The starting design was a nanobody that sat with its CDR2 and CDR3 loops against an NHLP leader peptide family natural product from Paenibacillus sp. MY03. All structures and outcomes here were computed by a predictive model rather than measured.

Target: MSTNDQALKELIIAKAWEDAAFKARLLADPKGTILHTFGIEIPEDIDLEAVTESSKKLYLVIPPAPVDMNTKKPFEAPQWP

Starting nanobody: QVQLVESGGGSVQAGGSLRLSCAASGSLKLSKAVAWFRQAPGKGREGVAVIVGDPLYADAVKGRFTISQDNAKNTLYLQMNSLKPEDTAMYYCAAAEPGAKLTFFGFFDQLAYWGQGTQVTVSS

Modelled complex:
């Protein structure tokens, strides 16, 4: 997930903080809610889950290991052209 | 060709208000994804507000700024109230290609059209 994708996610979370009805819909059906509210599509093969944290419930998120996610093309321009 | 033009910038005292306008012209019609960004001297460009179905705001402007769109006038607005010196920046409007399918991944890269900016200066 890119930095710009994180920015959009954070904006959606902030709306959930301010709008209880939106938050409830987002928790129940995150992809459908994002599509209906914003017209933004998430690919069919991506599962999206919305969850809440509290002072008594935290999530430890373990992302995929950093295995050079296909962005490891060496963009080594010759240092001396 | 440039098809977005911002206006309404200027100098105000802290606590003041300004209303920015972004007029779209030519064959460009404002799409369902339109936004304001800003760039302060020596800093990177940052998002301020976006309309995509609903308006969404950066934390720093929430409650003080209101983004709105008038499709009849093909114009995007940013109402800025309770201005602070840290709001001093060049403000840019941006829009997605008309008719583009909006996708979550790379969403902000879909803002294909940009204005040249209007300066807002807030003195203490």
């Amino acid at each position: 997930m890119s930095t710009n994708d994180q920015a959009l996610k954070e904006l959606i979370i902030a709306k959930a903080w301010e709008d209880a009805a939106f938050k409830a819909r987002l928790l129940a059906d995150p992809k459908g809610t994002i599509l209906h509210t914003f017209g933004i599509e998430i690919p069919e093969d991506i599962d999206l889950e919305a969850v809440t944290e509290s002072s008594k419930k935290l999530y430890l998120v373990i992302p995929p290991a950093p295995v050079d996610m296909n962005t490891k093309k060496p963009f080594e321009a010759p240092q001396w052209p | 060709q440039v098809q977005l033009v911002e206006s309404g910038g200027g100098s105000v005292q802290a606590g003041g208000s300004l209303r920015l306008s972004c007029a779209a012209s030519g064959s460009l019609k404002l799409s369902k994804a339109v936004a304001w960004f800003r760039q302060a001297p020596g800093k990177g460009r940052e998002g301020v507000a976006v309309i995509v179905g609903d308006p969404l705001y950066a934390d720093a402007v929430k409650g003080r700024f209101t983004i709105s769109q008038d499709n009849a006038k093909n114009t995007l607005y940013l109402q800025m109230n309770s201005l602070k010196p840290e709001d001093t920046a060049m403000y840019y409007c941006a829009a997605a290609e008309p008719g583009a399918k909006l996708t979550f991944f790379g969403f902000f890269d879909q803002l294909a059209y940009w204005g040249q900016g209007t300066q807002v200066t807030v003195s203490s």

Numbering runs sequentially along each chain, not by an antibody scheme. In CDR3, F104, F107 and F108 gathered around the target's helical L8, while L102 and F104 made backbone hydrogen bonds to its loop residue E41. In CDR2, V52, D54 and L56 lay against the target's F38. The binder's D54 and K62 formed salt bridges with the target's K15 and E18, respectively.

## Variant 1: L102->W + F104->V

L102 had rested on the target's I40, and F104 on L8, K9, I40 and I42. The predicted interaction suffered badly. The model could not place this variant reliably. Valine may have underfilled the hydrophobic patch, or tryptophan crowded the target loop; the paired edits left this open.

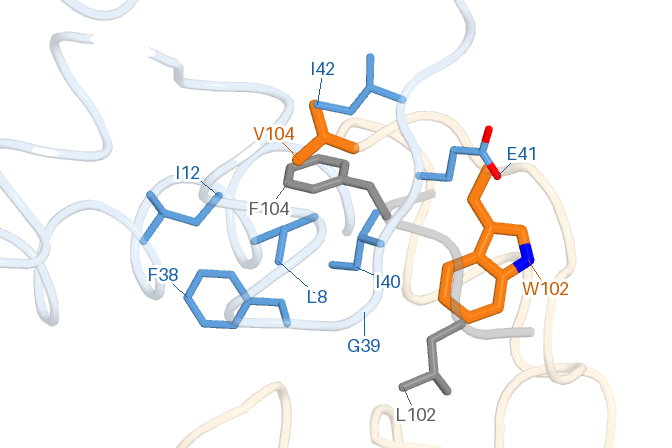
L102->W + F104->V near target L8, I40, E41 and I42, with old side chains gray, new ones orange and target residues blue. The close-ups each come from a single predicted structure, whose polar contacts are dashed; the discussion ignores those that don't recur across predictions.

## Variant 2: Y57->E + F104->E

Y57 had only grazed the target's L11, whereas F104 lay against L8 and I42. My guess from the prediction was that these edits greatly weakened binding. No dependable pose emerged. Burying a carboxylate among hydrophobic side chains is costly, making F104->E the likelier cause, though it was not isolated.

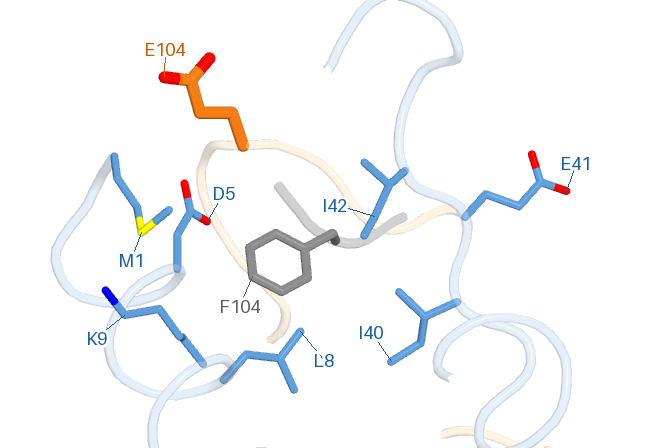
F104->E, laid onto the earlier design's pose, near target L8, K9, I40 and I42.

## Variant 3: G53->D

G53 in CDR2 had brushed the target's T37 and F38. Modelled binding showed a large loss relative to the running best, and the variant found no convincing placement. Glycine permits close approach and unusual backbone angles, either of which aspartate could have prevented.

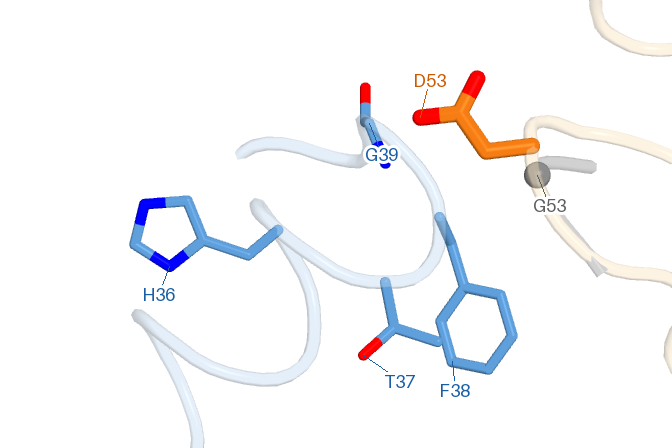
G53->D beside target H36, T37, F38 and G39.

## Variant 4: D59->W + L102->F

D59 had lightly touched the target's A14, and L102 had lain on I40. With these edits, the computed complex was about as tight as before. W59 reached the target's A14 and W17, and F102 kept both the I40 contact and the backbone bond to E41. However, K101 lost its contact with E41, and F104 with I40. Gains and losses may have cancelled, and neither edit was kept.

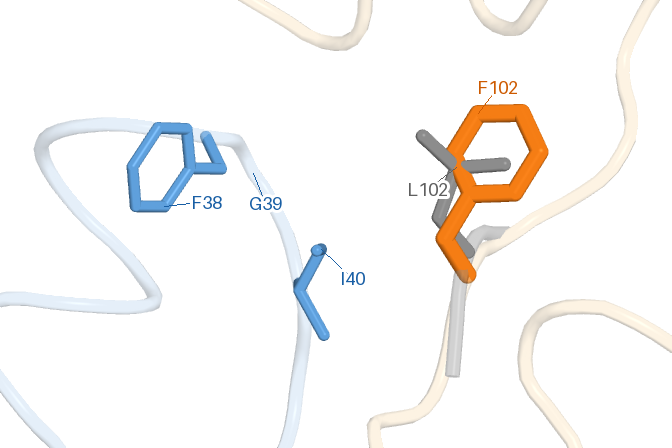
L102->F beside target F38, G39 and I40.

## Variant 5: D109->E

D109 in CDR3 had hydrogen-bonded to the target's N4. Given this edit, the variant was expected to surpass the running best, and it took its place. E109 kept the bond and reached the target's A77, although it also came near the like-charged D5. The extra methylene may have let it meet N4 more comfortably.

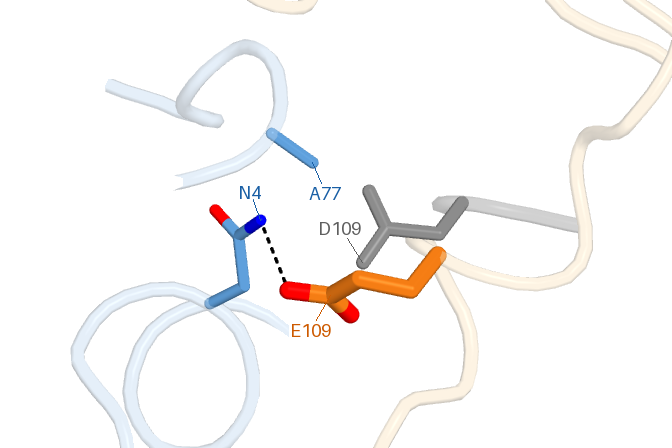
D109->E with target N4 and A77.

## Variant 6: D54->E + F104->Y

D54 had paired with the target's K15, and F104 now lay among L8, K9, I12 and I42. Following these edits, the target was predicted to be bound less well than by the running best. E54 kept the salt bridge and added contacts with T37 and F38. Y104 gained I40 but lost K9 and I12. Its hydroxyl may have shifted the ring, though either edit could have been responsible.

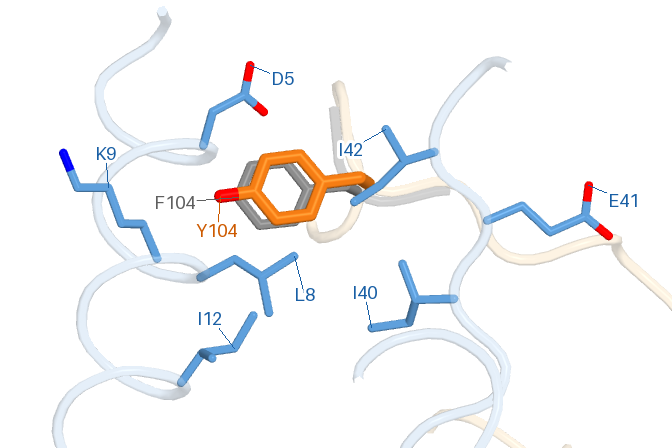
F104->Y among target L8, K9, I12, I40 and I42.

## Variant 7: V50->I + V52->F

These CDR2 valines had touched the target at W80 (V50) and at F38 and I40 (V52). The modelled interaction suffered severely, leaving no trustworthy pose. Both edits added bulk, so crowding, perhaps against the target's F38, was a plausible explanation.

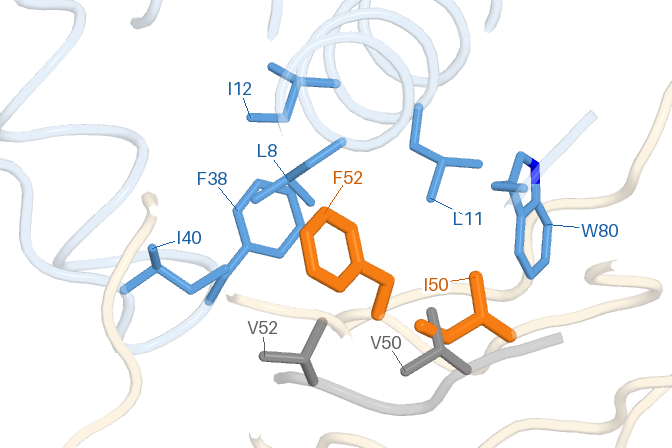
V50->I + V52->F near target F38, I40 and W80.

## Variant 8: F105->L

F105 in CDR3 had leaned on the target's P43. My reading of the prediction was that this edit weakened binding. L105 left P43 and touched D5 instead. Aromatic rings stack well against proline, and a leucine beside an aspartate was probably a poor exchange.

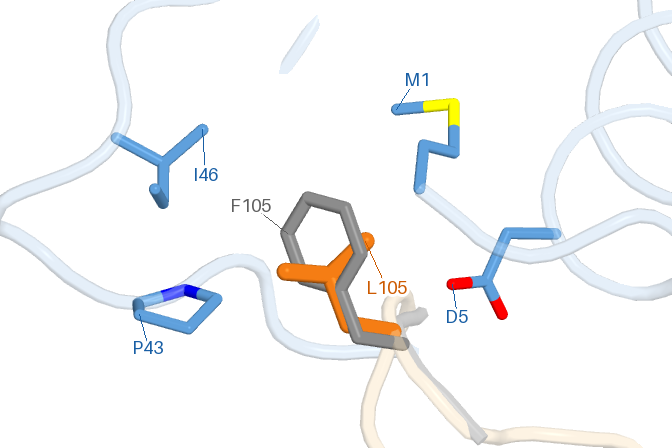
F105->L near target D5, P43 and I46.

## Variant 9: G53->R

G53 had made only glancing contact with the target's T37 and F38. Predicted binding came out far below that of the running best. R53 pressed against both and hydrogen-bonded to the backbone of H36, but the D54 salt bridge to K15, the L102 contact with I40 and the E109 bond to N4 all disappeared. Accommodating a side chain here apparently disturbed both binder loops.

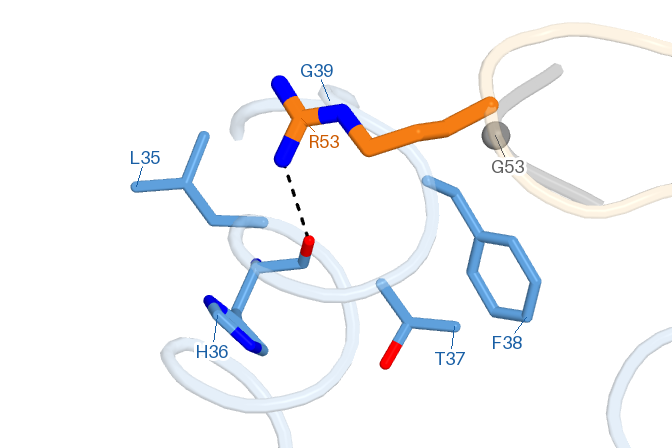
G53->R beside target H36, T37 and F38.

## Variant 10: V52->A + D54->E

V52 had sat against the target's F38 and I40, and D54 had paired with K15. When these edits were introduced, the predicted complex was tighter, and both joined D109->E in the running best. A52 merely skimmed the target, while E54 kept the salt bridge and lay along T37 and F38. K101 lost a salt bridge to the target's E41. Less bulk at 52 may have let CDR2 settle better, but neither edit was tested alone.

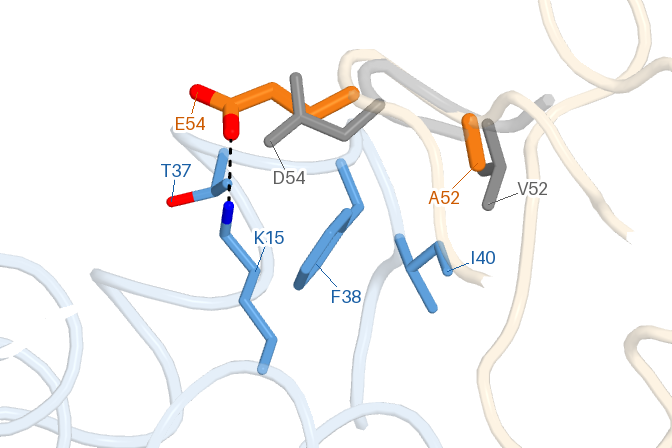
V52->A + D54->E with target K15, T37, F38 and I40.

## Variant 11: L56->F + T103->G

L56 had nestled among the target's L11, K15 and F38, and T103 had grazed I40 and E41. The variant was expected to fall short of the running best. F56 lost K15, K62 lost its salt bridge to E18, and L102 came off I40. The larger ring may have displaced CDR2, or glycine may have loosened CDR3.

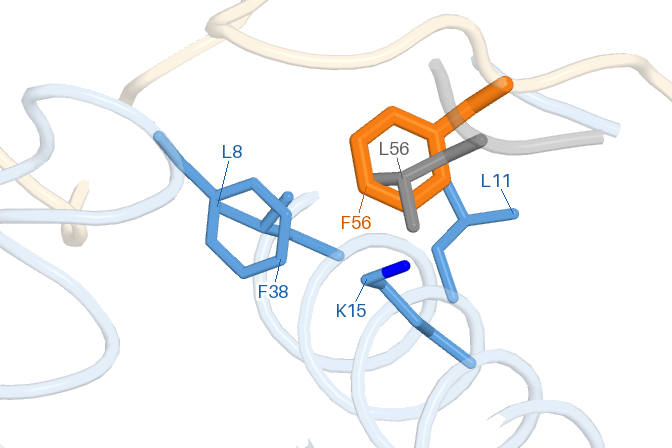
L56->F among target L8, L11, K15 and F38.

## Variant 12: G53->T + F108->W

G53 had lain lightly by the target's T37 and F38, and F108 had covered N4, A7 and L8. Following these edits, the model had the target bound far worse. Yet T53 hydrogen-bonded to the backbone of F38, and W108 to that of N4, while also reaching L11. The contacts did not explain the drop, although it matched the earlier losses on replacing G53.

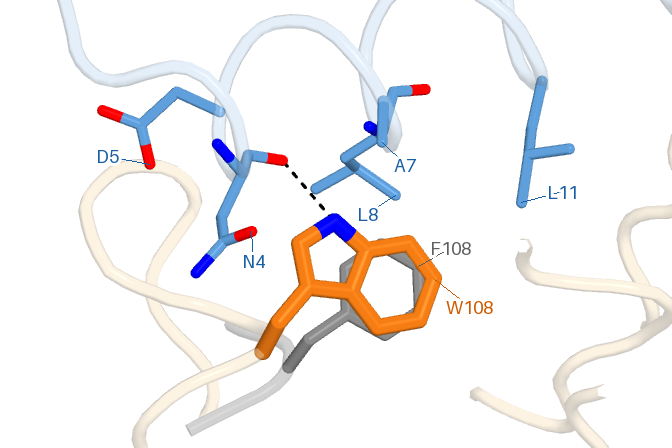
F108->W against target N4, A7, L8 and L11.

## Variant 13: A58->G

A58 in CDR2 had been in marginal contact with the target's L11. The computed interaction suffered greatly. G58 remained just as marginal, and contacts elsewhere were gained, so they offered no explanation. Alanine may have helped hold the local backbone in shape.

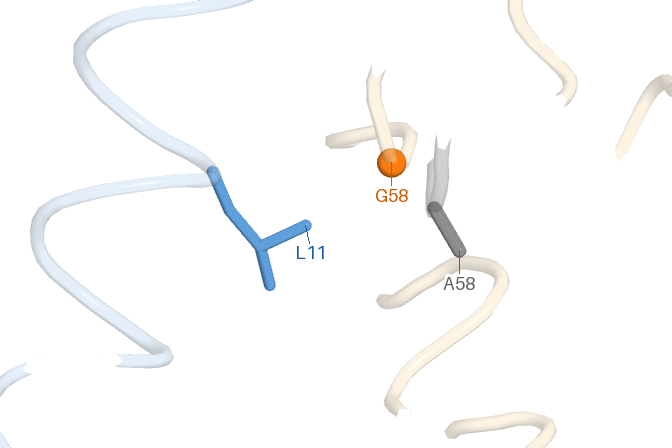
A58->G near target L11.

## Variant 14: A58->L

The same alanine, at the fringe of the target's L11, was next enlarged. Going by the model, I guessed that this weakened binding. L58 made no firmer contact with L11, and new contacts elsewhere did not account for the loss. With smaller and larger residues both disfavored, alanine seemed to suit the binder's own local structure.

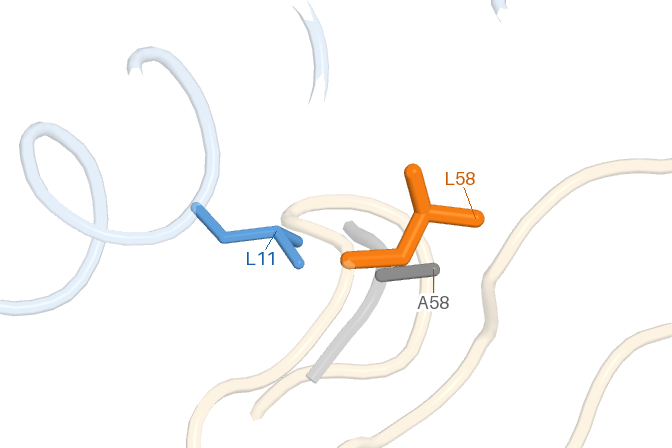
A58->L near target L11.

## Variant 15: F107->L

F107 in CDR3 had spanned the target's L8 and I40. Computed binding showed a heavy loss against the running best. L107 kept I40 but lost L8, and the binder's E54 and L56 slipped off F38 and K15, respectively. The ring probably tied the target's helix and loop together in a way leucine could not.

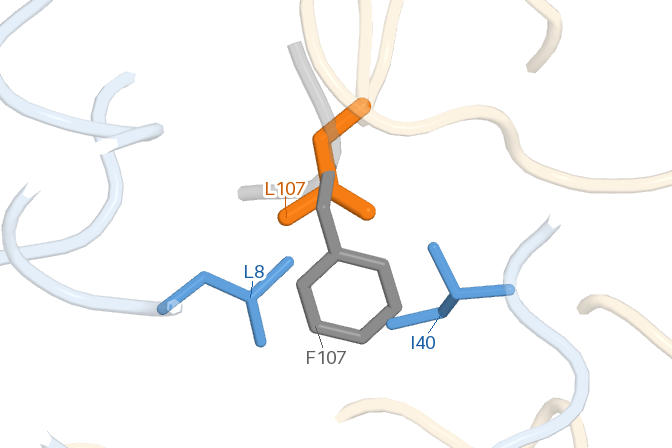
F107->L with target L8 and I40.

## Variant 16: P55->T + F104->L

P55 in CDR2 had no consistent target contact, while F104 lay on L8, K9 and I42. With these edits, the predicted complex was much weaker and had no reliable pose. Leucine may have failed to fill the space of the flat ring, but losing proline could also have relaxed CDR2.

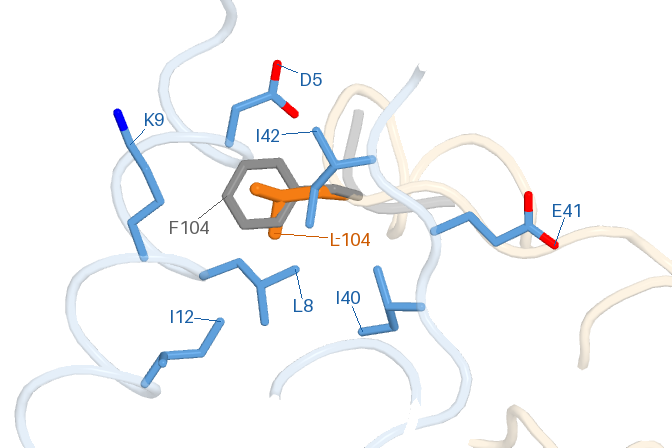
F104->L among target L8, K9, I40 and I42.

## Variant 17: G53->N + F108->H

G53 had skirted the target's T37 and F38, and F108 had rested on N4, A7 and L8. The variant was expected to fall far short of the running best. N53 bonded to the backbone of F38, but H108 retained only N4, and F105 and F107 lost P43 and I40, respectively. Histidine may have been too polar for the helix face, and the loss of glycine was again suspect.

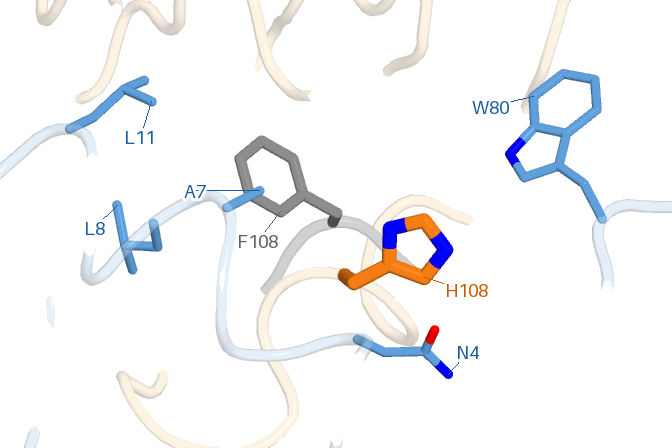
F108->H near target N4, A7 and L8.

## Variant 18: E54->T

E54 had formed a salt bridge with the target's K15 and lain along T37 and F38. Following this edit, the target was predicted to be bound about as well as by the running best. T54 touched K15 and F38 without a charge pair, suggesting that the salt bridge was dispensable. The edit was not carried forward.

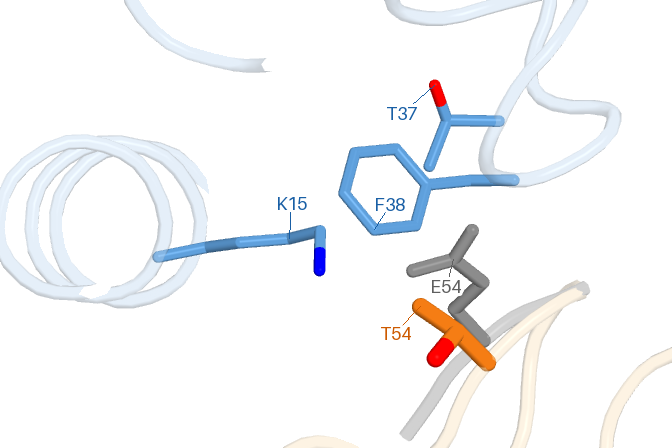
E54->T with target K15, T37 and F38.

## The overall best design

The best design was variant 10, carrying V52->A + D54->E + D109->E. It had a confidently modelled interface and was predicted to bind far better than the start.

Final nanobody: QVQLVESGGGSVQAGGSLRLSCAASGSLKLSKAVAWFRQAPGKGREGVAVIAGEPLYADAVKGRFTISQDNAKNTLYLQMNSLKPEDTAMYYCAAAEPGAKLTFFGFFEQLAYWGQGTQVTVSS

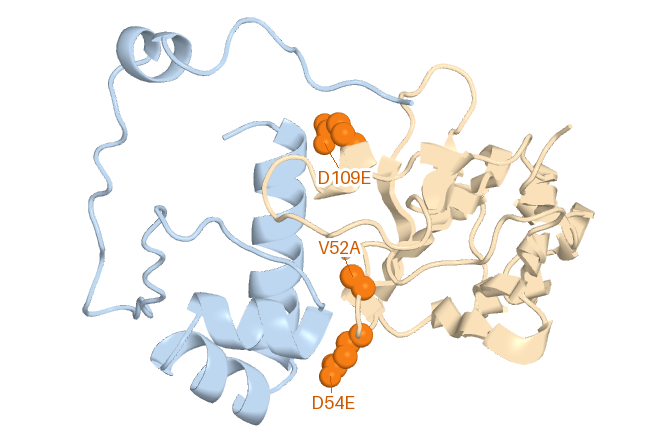
The final complex, with the target pale blue, the binder pale orange and side chains that differ from the start as orange spheres.

## What this target wants

The predictions favored a phenylalanine-rich CDR3 over the target's hydrophobic patch: F104 against L8 and I42, F107 across L8 and I40, F105 on P43, and F108 on A7 and L8. Leucine was disfavored at 105 and 107. Every variant altering 104 or 108 also fared worse, although each carried a second edit. Backbone bonds from L102 and F104 to the target's E41, and from G106 to D5, held the loop in place, and glutamate was preferred to aspartate at 109, beside the target's N4.

In CDR2, the predictions favored compact residues: glycine at 53, alanine at 58, and alanine at 52 when paired with E54. The best design also kept L56 against the target's L11, K15 and F38, and framework K62 paired with E18. Position 54 accepted glutamate or threonine. The changes to avoid were any side chain at 53, a substitute for A58, loss of the CDR3 rings and, less certainly, extra bulk at 50, 52 or 56.